# Substitutions in an antibody Fv against a RelE/ParE family toxin

The target is a RelE/ParE family toxin from a type II toxin-antitoxin system of Ignavibacteria. The site is a mostly helical surface, edged by a strand and short loops, where hydrophobic side chains lie among glutamates.

Target sequence: MPFVVLIPKKVEKQIAALPVEVIERVLLLLGGLTNNPFPQNSKKLKNRNGYRLRIGEYRIIYEINENERSIIVLRVAHRKEVYKK

Starting Fv: VH: DVQLQESGPSLVKPSQTLSLTCSVTGDSIAFHLNSWIRKFPGNRLEYMGYVYHDDIARYNPSLKSRISITRDTSKNQYYLDLNSVTTEDTATYYCANGSLAYWGQGTLVTVSA VL: DIVLTQSPATLSVTPGNSVSLSCRASQSIDDNLHWYQQKSHESPRLLIKYDGEQASGIPSRFRGRGRGTRFRLSINSVETEDFGMYFCQQGDGTLVTFGGGTKLEIK

Modelled complex:
Amino acid sequence: MPFVVLIPKKVEKQIAALPVEVIERVLLLLGGLTNNPFPQNSKKLKNRNGYRLRIGEYRIIYEINENERSIIVLRVAHRKEVYKK
Amino acid sequence: DVQLQESGPSLVKPSQTLSLTCSVTGDSIAFHLNSWIRKFPGNRLEYMGYVYHDDIARYNPSLKSRISITRDTSKNQYYLDLNSVTTEDTATYYCANGSLAYWGQGTLVTVSA
Amino acid sequence: DIVLTQSPATLSVTPGNSVSLSCRASQSIDDNLHWYQQKSHESPRLLIKYDGEQASGIPSRFRGRGRGTRFRLSINSVETEDFGMYFCQQGDGTLVTFGGGTKLEIK
């Protein structure tokens, strides 16, 4: 039943650039997606596939493939950088 | 009920490599920073570093070039290798999760001829 | 590196009295400071996380306060089981660092 959470290498480098305490908080949320791909702080993105997950000043962008029961993390960034582009 | 347990030798000779294993139960290591810390005689704690992912680890600069932290998520274990040890590396070695809320019981490693 | 400086190095106290331990950070770490207790032959135990939140099972006599660069741990009415080492720890940098510790001993 659990989803497989896939983190591409580009995104792993994004996570690794964060303060160490923030990394741990991000990883805990990503682990939680395996059992609940739609936590309360997640919202569906407008005008595109995928979802946005909030943790403090940071945003995680991910997509769900229900057929393969997989989640791919697309971006982890500070909210100021997500909204600039 | 996350539990961490260190294992490895208690005595290592100078110039050898100190190798320790942390075995984790109760949670997967895949979504945590996997840390090693040591406590010297005289009660000083030193954060040694973490492994996050097979290709990504960060180390205390004082240990750079001597330290390697790796993991095997299929065994739910992670590892410390500390090369070229001296008597200054005598310490109690702990593994701990990334939030440092859960620690192993510690293993004393003595470096002695 | 974020350097944490703890003071005093040793604090002698009679059980029943109250004490306060200091931790100073070399740069602002907001509320990202944690306190640990370590008794002889035991692993460190988390006491206080962030802005004074007590960890699970920690007695209310342990209280943390501080923000920015100055942090204090208070122990009201010290009990005999409280003697040991106390460390502050930060996670705001790229690596965790610890303070040098304060030894709490019986007077």

Residues are numbered sequentially along each chain, not by an antibody scheme. Binder residues carry the prefix VH or VL, and unprefixed residues belong to the target. All structures and outcomes here are computed predictions, and none comes from an experiment.

In the starting model, CDR-H1 lies against the helix that carries E24 and L27, CDR-H2 covers the area around E12 and A16, and VL meets V20 and E21. Each candidate is built on the best design so far, called the template, and compared with it.

## VH L33->I

VH L33 in CDR-H1 rests against I23 and L27, and its backbone hydrogen-bonds to E24. With isoleucine here, predicted affinity falls sharply. The Fv can no longer be placed reliably. The two side chains are the same size, so branching closer to the backbone probably spoils the fit.

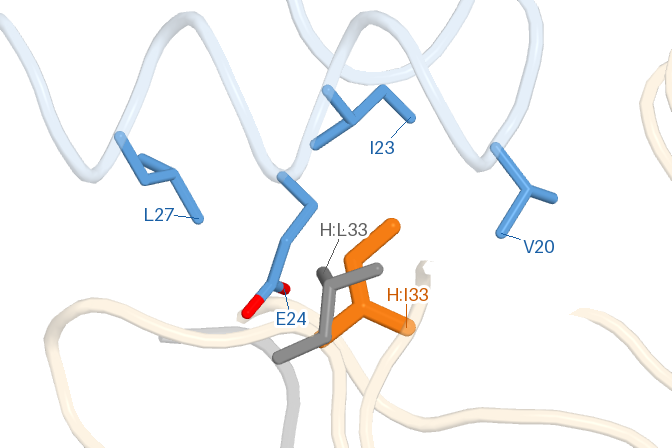
VH L33->I beside I23, E24 and L27, with the old side chain in gray, the new one in orange and target residues in blue. Throughout, dashed lines are the polar contacts of just the one model drawn; a bond that most other predictions lack is treated as absent in the text.

## VH I56->R

Arginine replaces VH I56, a CDR-H2 residue touching E12 and A16. Predicted affinity falls steeply, and no dependable pose emerges. Although E12 offers an opposite charge, a long cationic side chain may be hard to accommodate here.

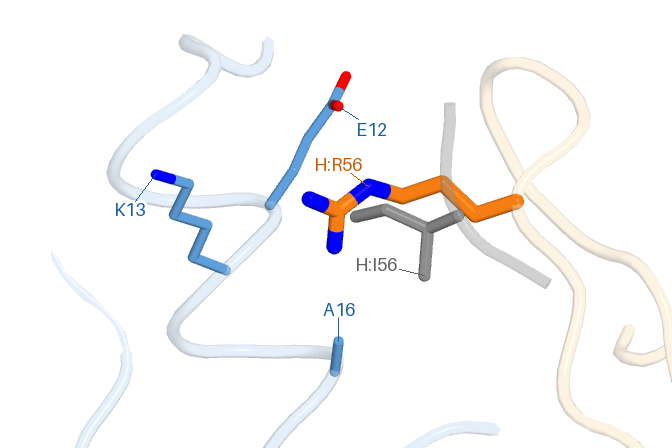
VH I56->R with E12, K13 and A16.

## VH D54->R

VH D54, also in CDR-H2, has no stable contact with the target. When it becomes arginine, predicted affinity rises. VH R54 lies against E12, forms a salt bridge with it and hydrogen-bonds to the I7 backbone, while packing shifts elsewhere in VH. Exchanging a negative charge for a positive one near a glutamate plausibly explains the gain. This candidate becomes the template.

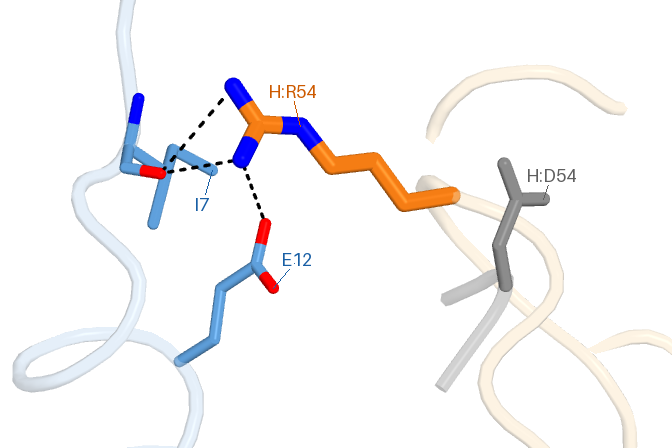
VH D54->R with I7 and E12.

## VH F31->Y

In the template, VH F31 of CDR-H1 sits on L27, L30 and G31. Tyrosine adds a hydroxyl to its ring. The result is a large fall in predicted affinity, with the binding mode left uncertain. This nonpolar patch may offer the hydroxyl neither room nor a partner.

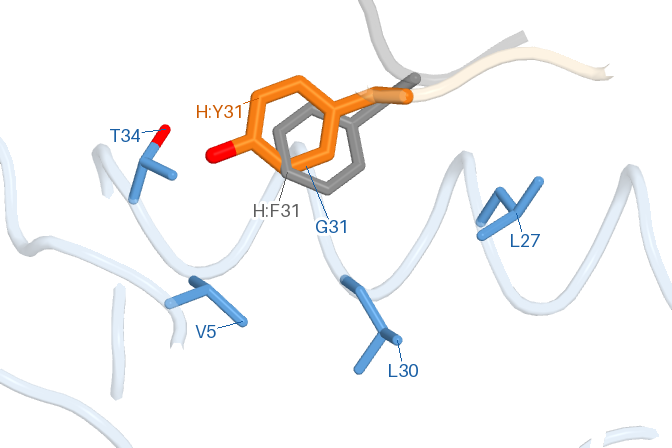
VH F31->Y among V5, L27, L30, G31 and T34.

## VH F31->S and VH G98->N

Serine replaces the same ring on L27, L30 and G31, and asparagine replaces VH G98 of CDR-H3, which grazes E24. Predicted affinity falls far below the template's, and the model yields no trustworthy complex. Lost hydrophobic packing is a likely cause, though either substitution could contribute.

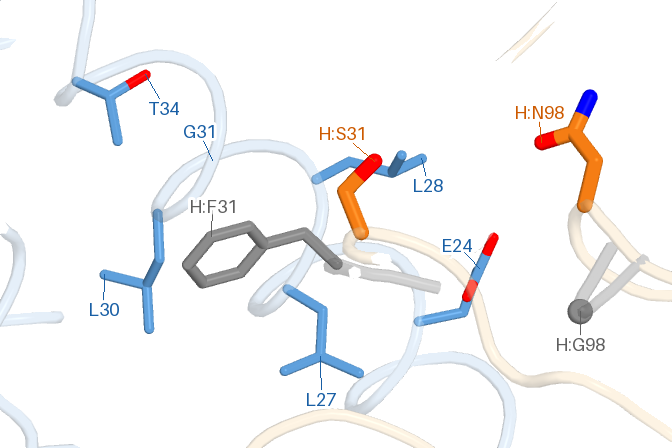
VH F31->S and VH G98->N laid onto the template's pose, near E24, L27, L30 and G31.

## VH R54->Y and VL Y50->G

VH R54 engages E12 and the I7 backbone, while VL Y50 in CDR-L2 leans on E21. With tyrosine and glycine in their respective places, predicted affinity falls. VH Y54 keeps the backbone hydrogen bond and touches I7 and E12, but cannot form a salt bridge, and VL G50 makes no lasting contact. Both losses may matter.

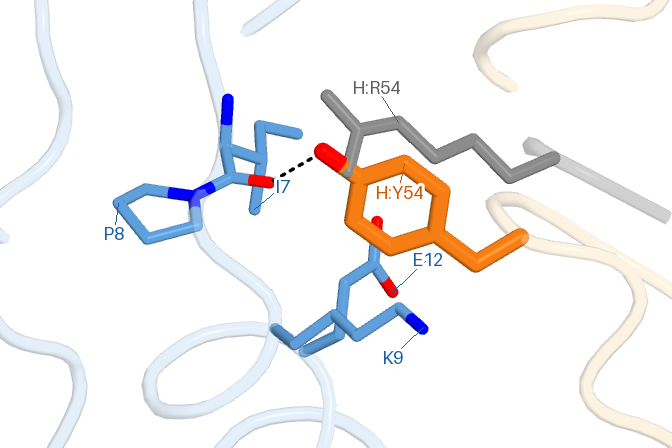
VH R54->Y with I7, P8, K9 and E12.

## VH F31->L and VL Y50->N

This candidate exchanges two aromatic residues: VH F31 on L27, L30 and G31, and VL Y50 on E21. Predicted affinity falls heavily, with no reliable pose to inspect. Leucine may cover the patch less well than a flat ring, but its effect cannot be separated from the VL change.

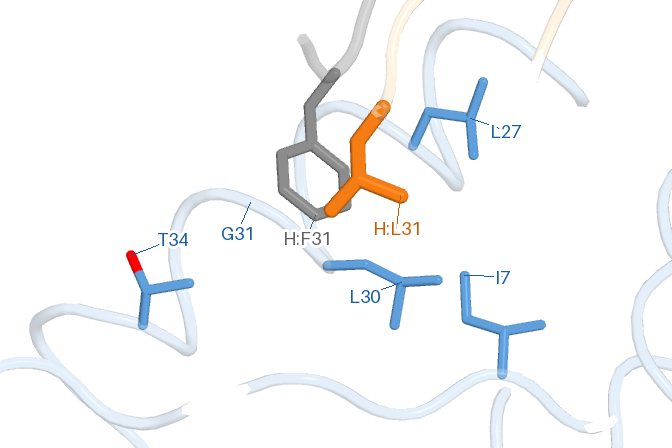
VH F31->L with I7, L27, L30, G31 and T34.

## VH G98->Q and VL H34->Y

VH G98 just reaches E24, and VL H34 in CDR-L1 hydrogen-bonds to E21. Substituting both brings a fall in predicted affinity. VH Q98 gains no firmer hold on E24, and VL Y34 only brushes E21. The missing hydrogen bond may be responsible, along with lost VH packing against I23 and L28.

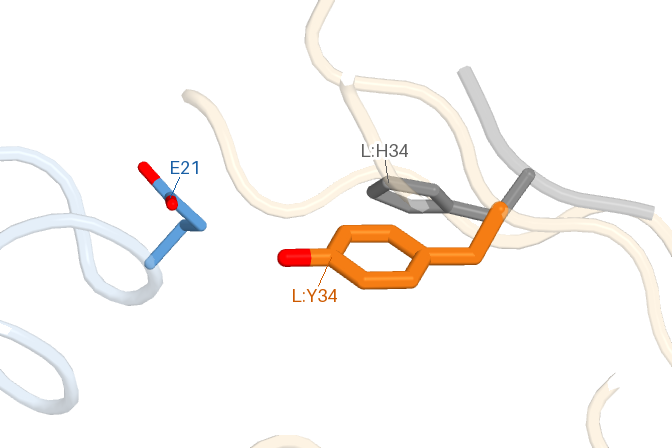
VL H34->Y beside E21.

## VH G98->F and VL L95->D

Phenylalanine replaces VH G98, at the fringe of E24, and aspartate replaces VL L95 of CDR-L3, at the fringe of V20. Predicted affinity falls sharply, and the Fv finds no convincing placement. Crowding by the ring or a charge next to nonpolar V20 could each be the cause.

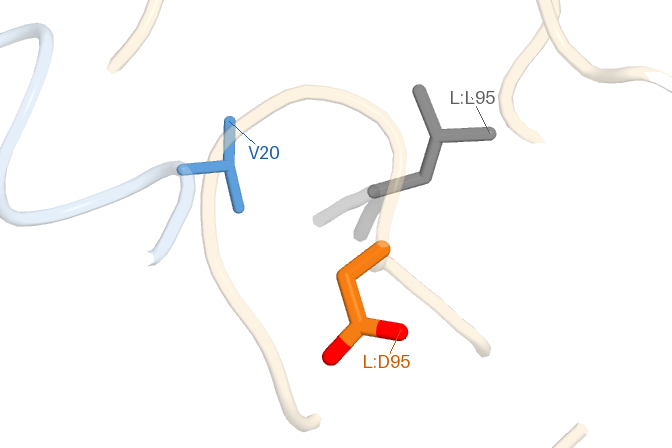
VL L95->D laid onto the template's pose, beside V20.

## VL Y50->D and VL G93->P

VL Y50 rests on E21, and VL G93 in CDR-L3 shares a backbone hydrogen bond with V20. For this pair, predicted affinity falls a long way. The pose is too uncertain to read, but aspartate could repel E21, and proline both restricts the loop and lacks a backbone NH.

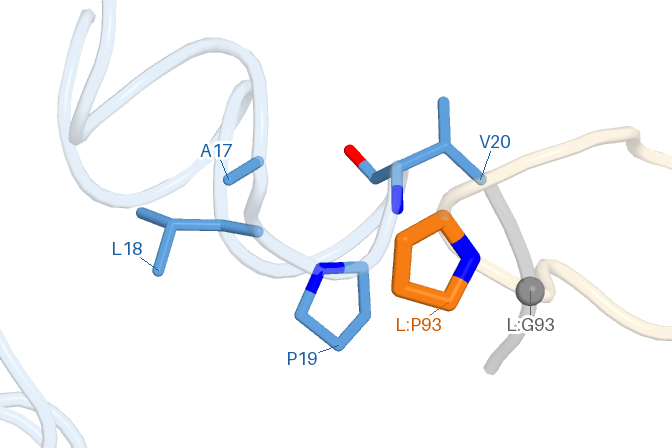
VL G93->P laid onto the template's pose, with A17, L18, P19 and V20.

## VH I56->K and VH R58->M

Within CDR-H2, VH I56 touches E12 and VH R58 hydrogen-bonds to the A16 backbone. A steep fall in predicted affinity follows their replacement, and no credible pose remains. Lysine may share arginine's difficulty at VH position 56, while methionine gives up the hydrogen-bonding group at VH position 58.

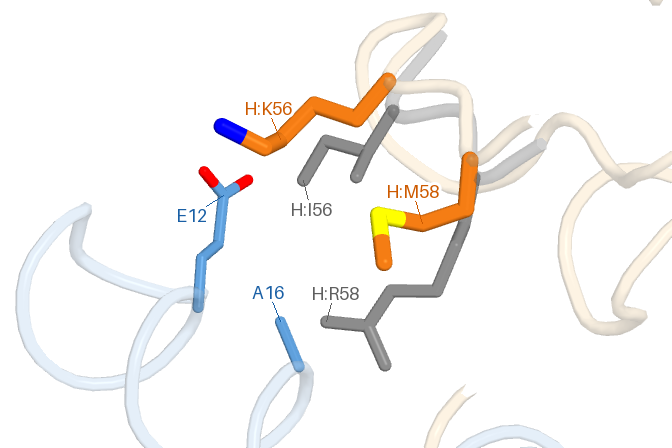
VH I56->K and VH R58->M with E12 and A16.

## VH Y50->S

VH Y50 of CDR-H2 presses against V20. On shrinking it to serine, predicted affinity falls. VH S50 has no steady contact, and although VH R58 picks up V20 and the L18 backbone, VH L33 loses L27 and VH R54 loses its bond to I7. The ring probably both covers V20 and helps seat the other contacts.

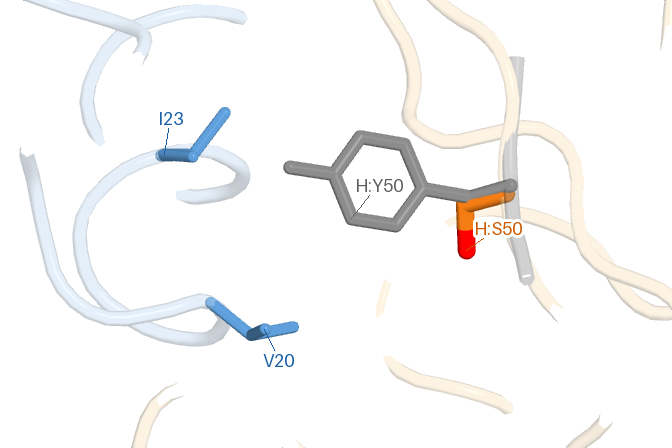
VH Y50->S with V20 and I23.

## VL D92->I

VL D92 in CDR-L3 makes only glancing contact with P19. Predicted affinity falls with isoleucine in its place. VL I92 skims P19, E21 and V22 without settling on them, and CDR-H1 loses packing against E24, L28 and L30. The Fv may shift as a whole, since the local contacts do not explain the result.

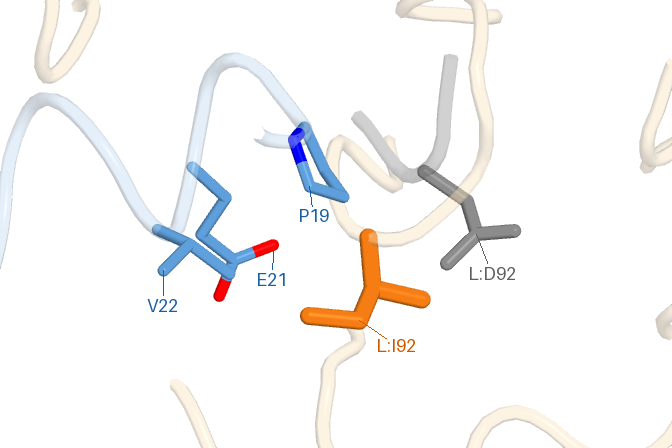
VL D92->I with P19, E21 and V22.

## VH Y52->F and VL N32->Y

VH Y52 in CDR-H2 lies on I23 and L27, while VL N32 in CDR-L1 scarcely reaches E21. With the two substitutions together, predicted affinity rises. VH F52 nestles against I15, A16 and L27, and VL Y32 covers E21 and V22. Removing a hydroxyl from nonpolar surroundings and adding a broad ring on the VL side could both help. The pair is carried forward in the template.

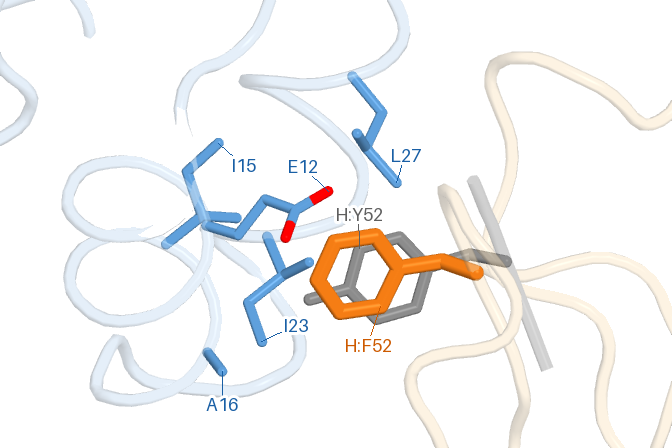
VH Y52->F among E12, I15, A16, I23 and L27.

## VH L33->R and VL D92->V

VH L33 contacts I23 and L27 and bonds to E24 through its backbone, and VL D92 grazes P19. Here predicted affinity falls sharply. VH R33 forms a salt bridge with E24 and keeps I23, but loses L27 and the backbone bond. VL V92 makes only faint contacts, and packing on V20 and V22 is lost elsewhere. The new charge pair apparently cannot make up for a poorer fit.

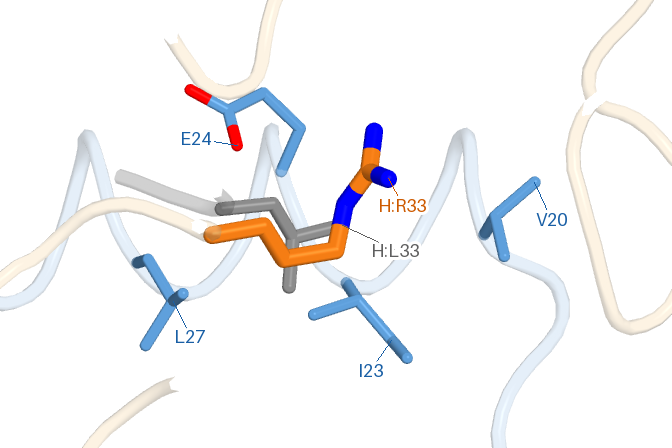
VH L33->R with V20, I23, E24 and L27.

## VH H53->Y and VH I56->S

In CDR-H2, VH H53 touches I7 and hydrogen-bonds to E12, against which VH I56 also rests. Predicted affinity rises for this candidate. VH Y53 lies against I7 and E12 and bonds to the I7 backbone, while VH S56 now supplies a hydrogen bond to E12. VH D55 forms a salt bridge with K9, though it also sits near the like charge of E12. The richer polar network probably outweighs that cost, and both substitutions enter the template.

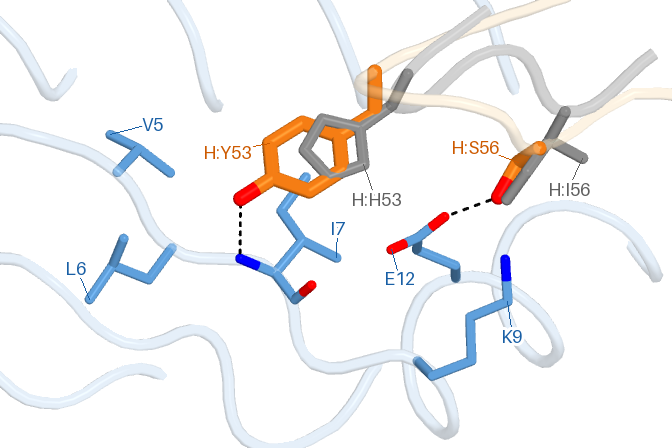
VH H53->Y and VH I56->S with I7, K9 and E12.

## VH Y53->H and VL G91->S

VH Y53, bonded to the I7 backbone, returns to histidine. Serine replaces VL G91 of CDR-L3, whose backbone pairs with those of V20 and E21. Relative to the template, predicted affinity falls. VH H53 still touches I7 and E12 but bonds to neither, and VL S91 gains a hydrogen bond to E21 while losing the one to V20. The lost bonds, together with the broken salt bridge from VH D55 to K9, may account for the decline.

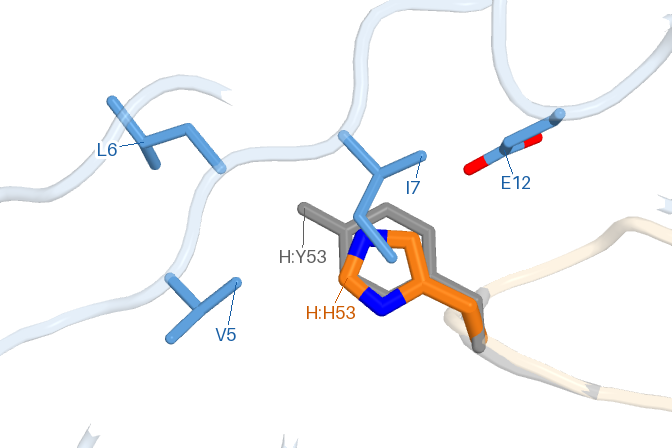
VH Y53->H with V5, L6, I7 and E12.

## VH H32->Q and VL T94->L

VH H32 in CDR-H1 hydrogen-bonds to E24 and lies against it and L28. VL T94 in CDR-L3 lightly touches A16, A17, L18 and V20. Replacing both gives a large fall in predicted affinity and no well-defined complex. Glutamine may fail to reproduce the ring's contacts, or leucine may crowd the loop.

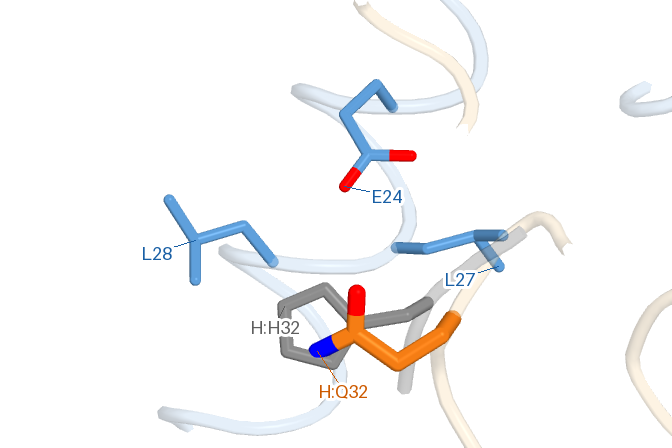
VH H32->Q with E24, L27 and L28.

## The final design

Sequence of the best design: VH: DVQLQESGPSLVKPSQTLSLTCSVTGDSIAFHLNSWIRKFPGNRLEYMGYVFYRDSARYNPSLKSRISITRDTSKNQYYLDLNSVTTEDTATYYCANGSLAYWGQGTLVTVSA VL: DIVLTQSPATLSVTPGNSVSLSCRASQSIDDYLHWYQQKSHESPRLLIKYDGEQASGIPSRFRGRGRGTRFRLSINSVETEDFGMYFCQQGDGTLVTFGGGTKLEIK

It carries VH Y52->F, VH H53->Y, VH D54->R, VH I56->S and VL N32->Y. Its predicted affinity is far above that of the starting Fv, and its interface is modelled with confidence. Only VH D54->R is tested alone, so the other four share their credit in pairs.

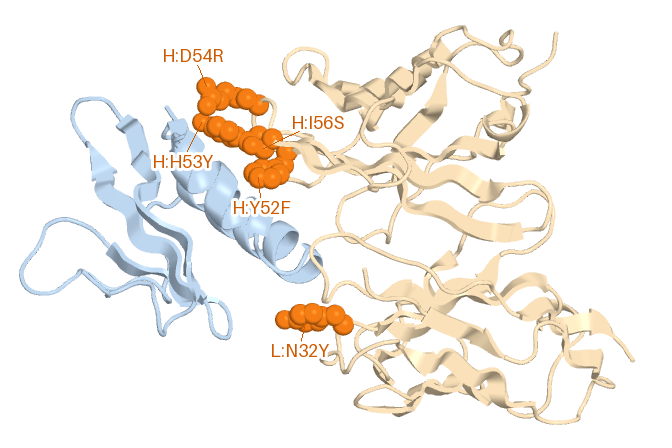
The final complex, with the target in pale blue, the binder in pale orange and side chains that differ from the start as orange spheres.

## What this target wants from a binder

The predictions favor closely fitted nonpolar side chains across the helical face: VH F31 on V5, L30, G31 and T34, VH L33 on I23 and L27, and VH F52 on I15, A16 and L27. The ring of VH Y50 extends this cover to V20 and I23.

Around E12 they favor a polar network, with arginine at VH 54 for the salt bridge and a small hydrogen-bonding residue at VH 56, paired with a tyrosine at VH 53 that reaches the I7 backbone. VH D55 pairs with K9, VH R58 holds the A16 backbone and VH H32 bonds to E24. In VL, the preferred arrangement surrounds E21 with VL Y32, VL H34 and VL Y50, with VL Y32 also bonding to R25. VL G91 and VL G93 supply backbone hydrogen bonds at V20 and E21.

The predictions argue against even conservative swaps such as VH F31->Y and VH L33->I, and against long cations at VH 56, serine at VH 50 and branched hydrophobic residues at VL 92. Candidates that replace VL Y50 or the glycines at VH 98, VL 91 and VL 93 also lose predicted affinity, though always alongside a second substitution. A positive charge near one of this target's glutamates appears to help only where it fits without disturbing the main packing.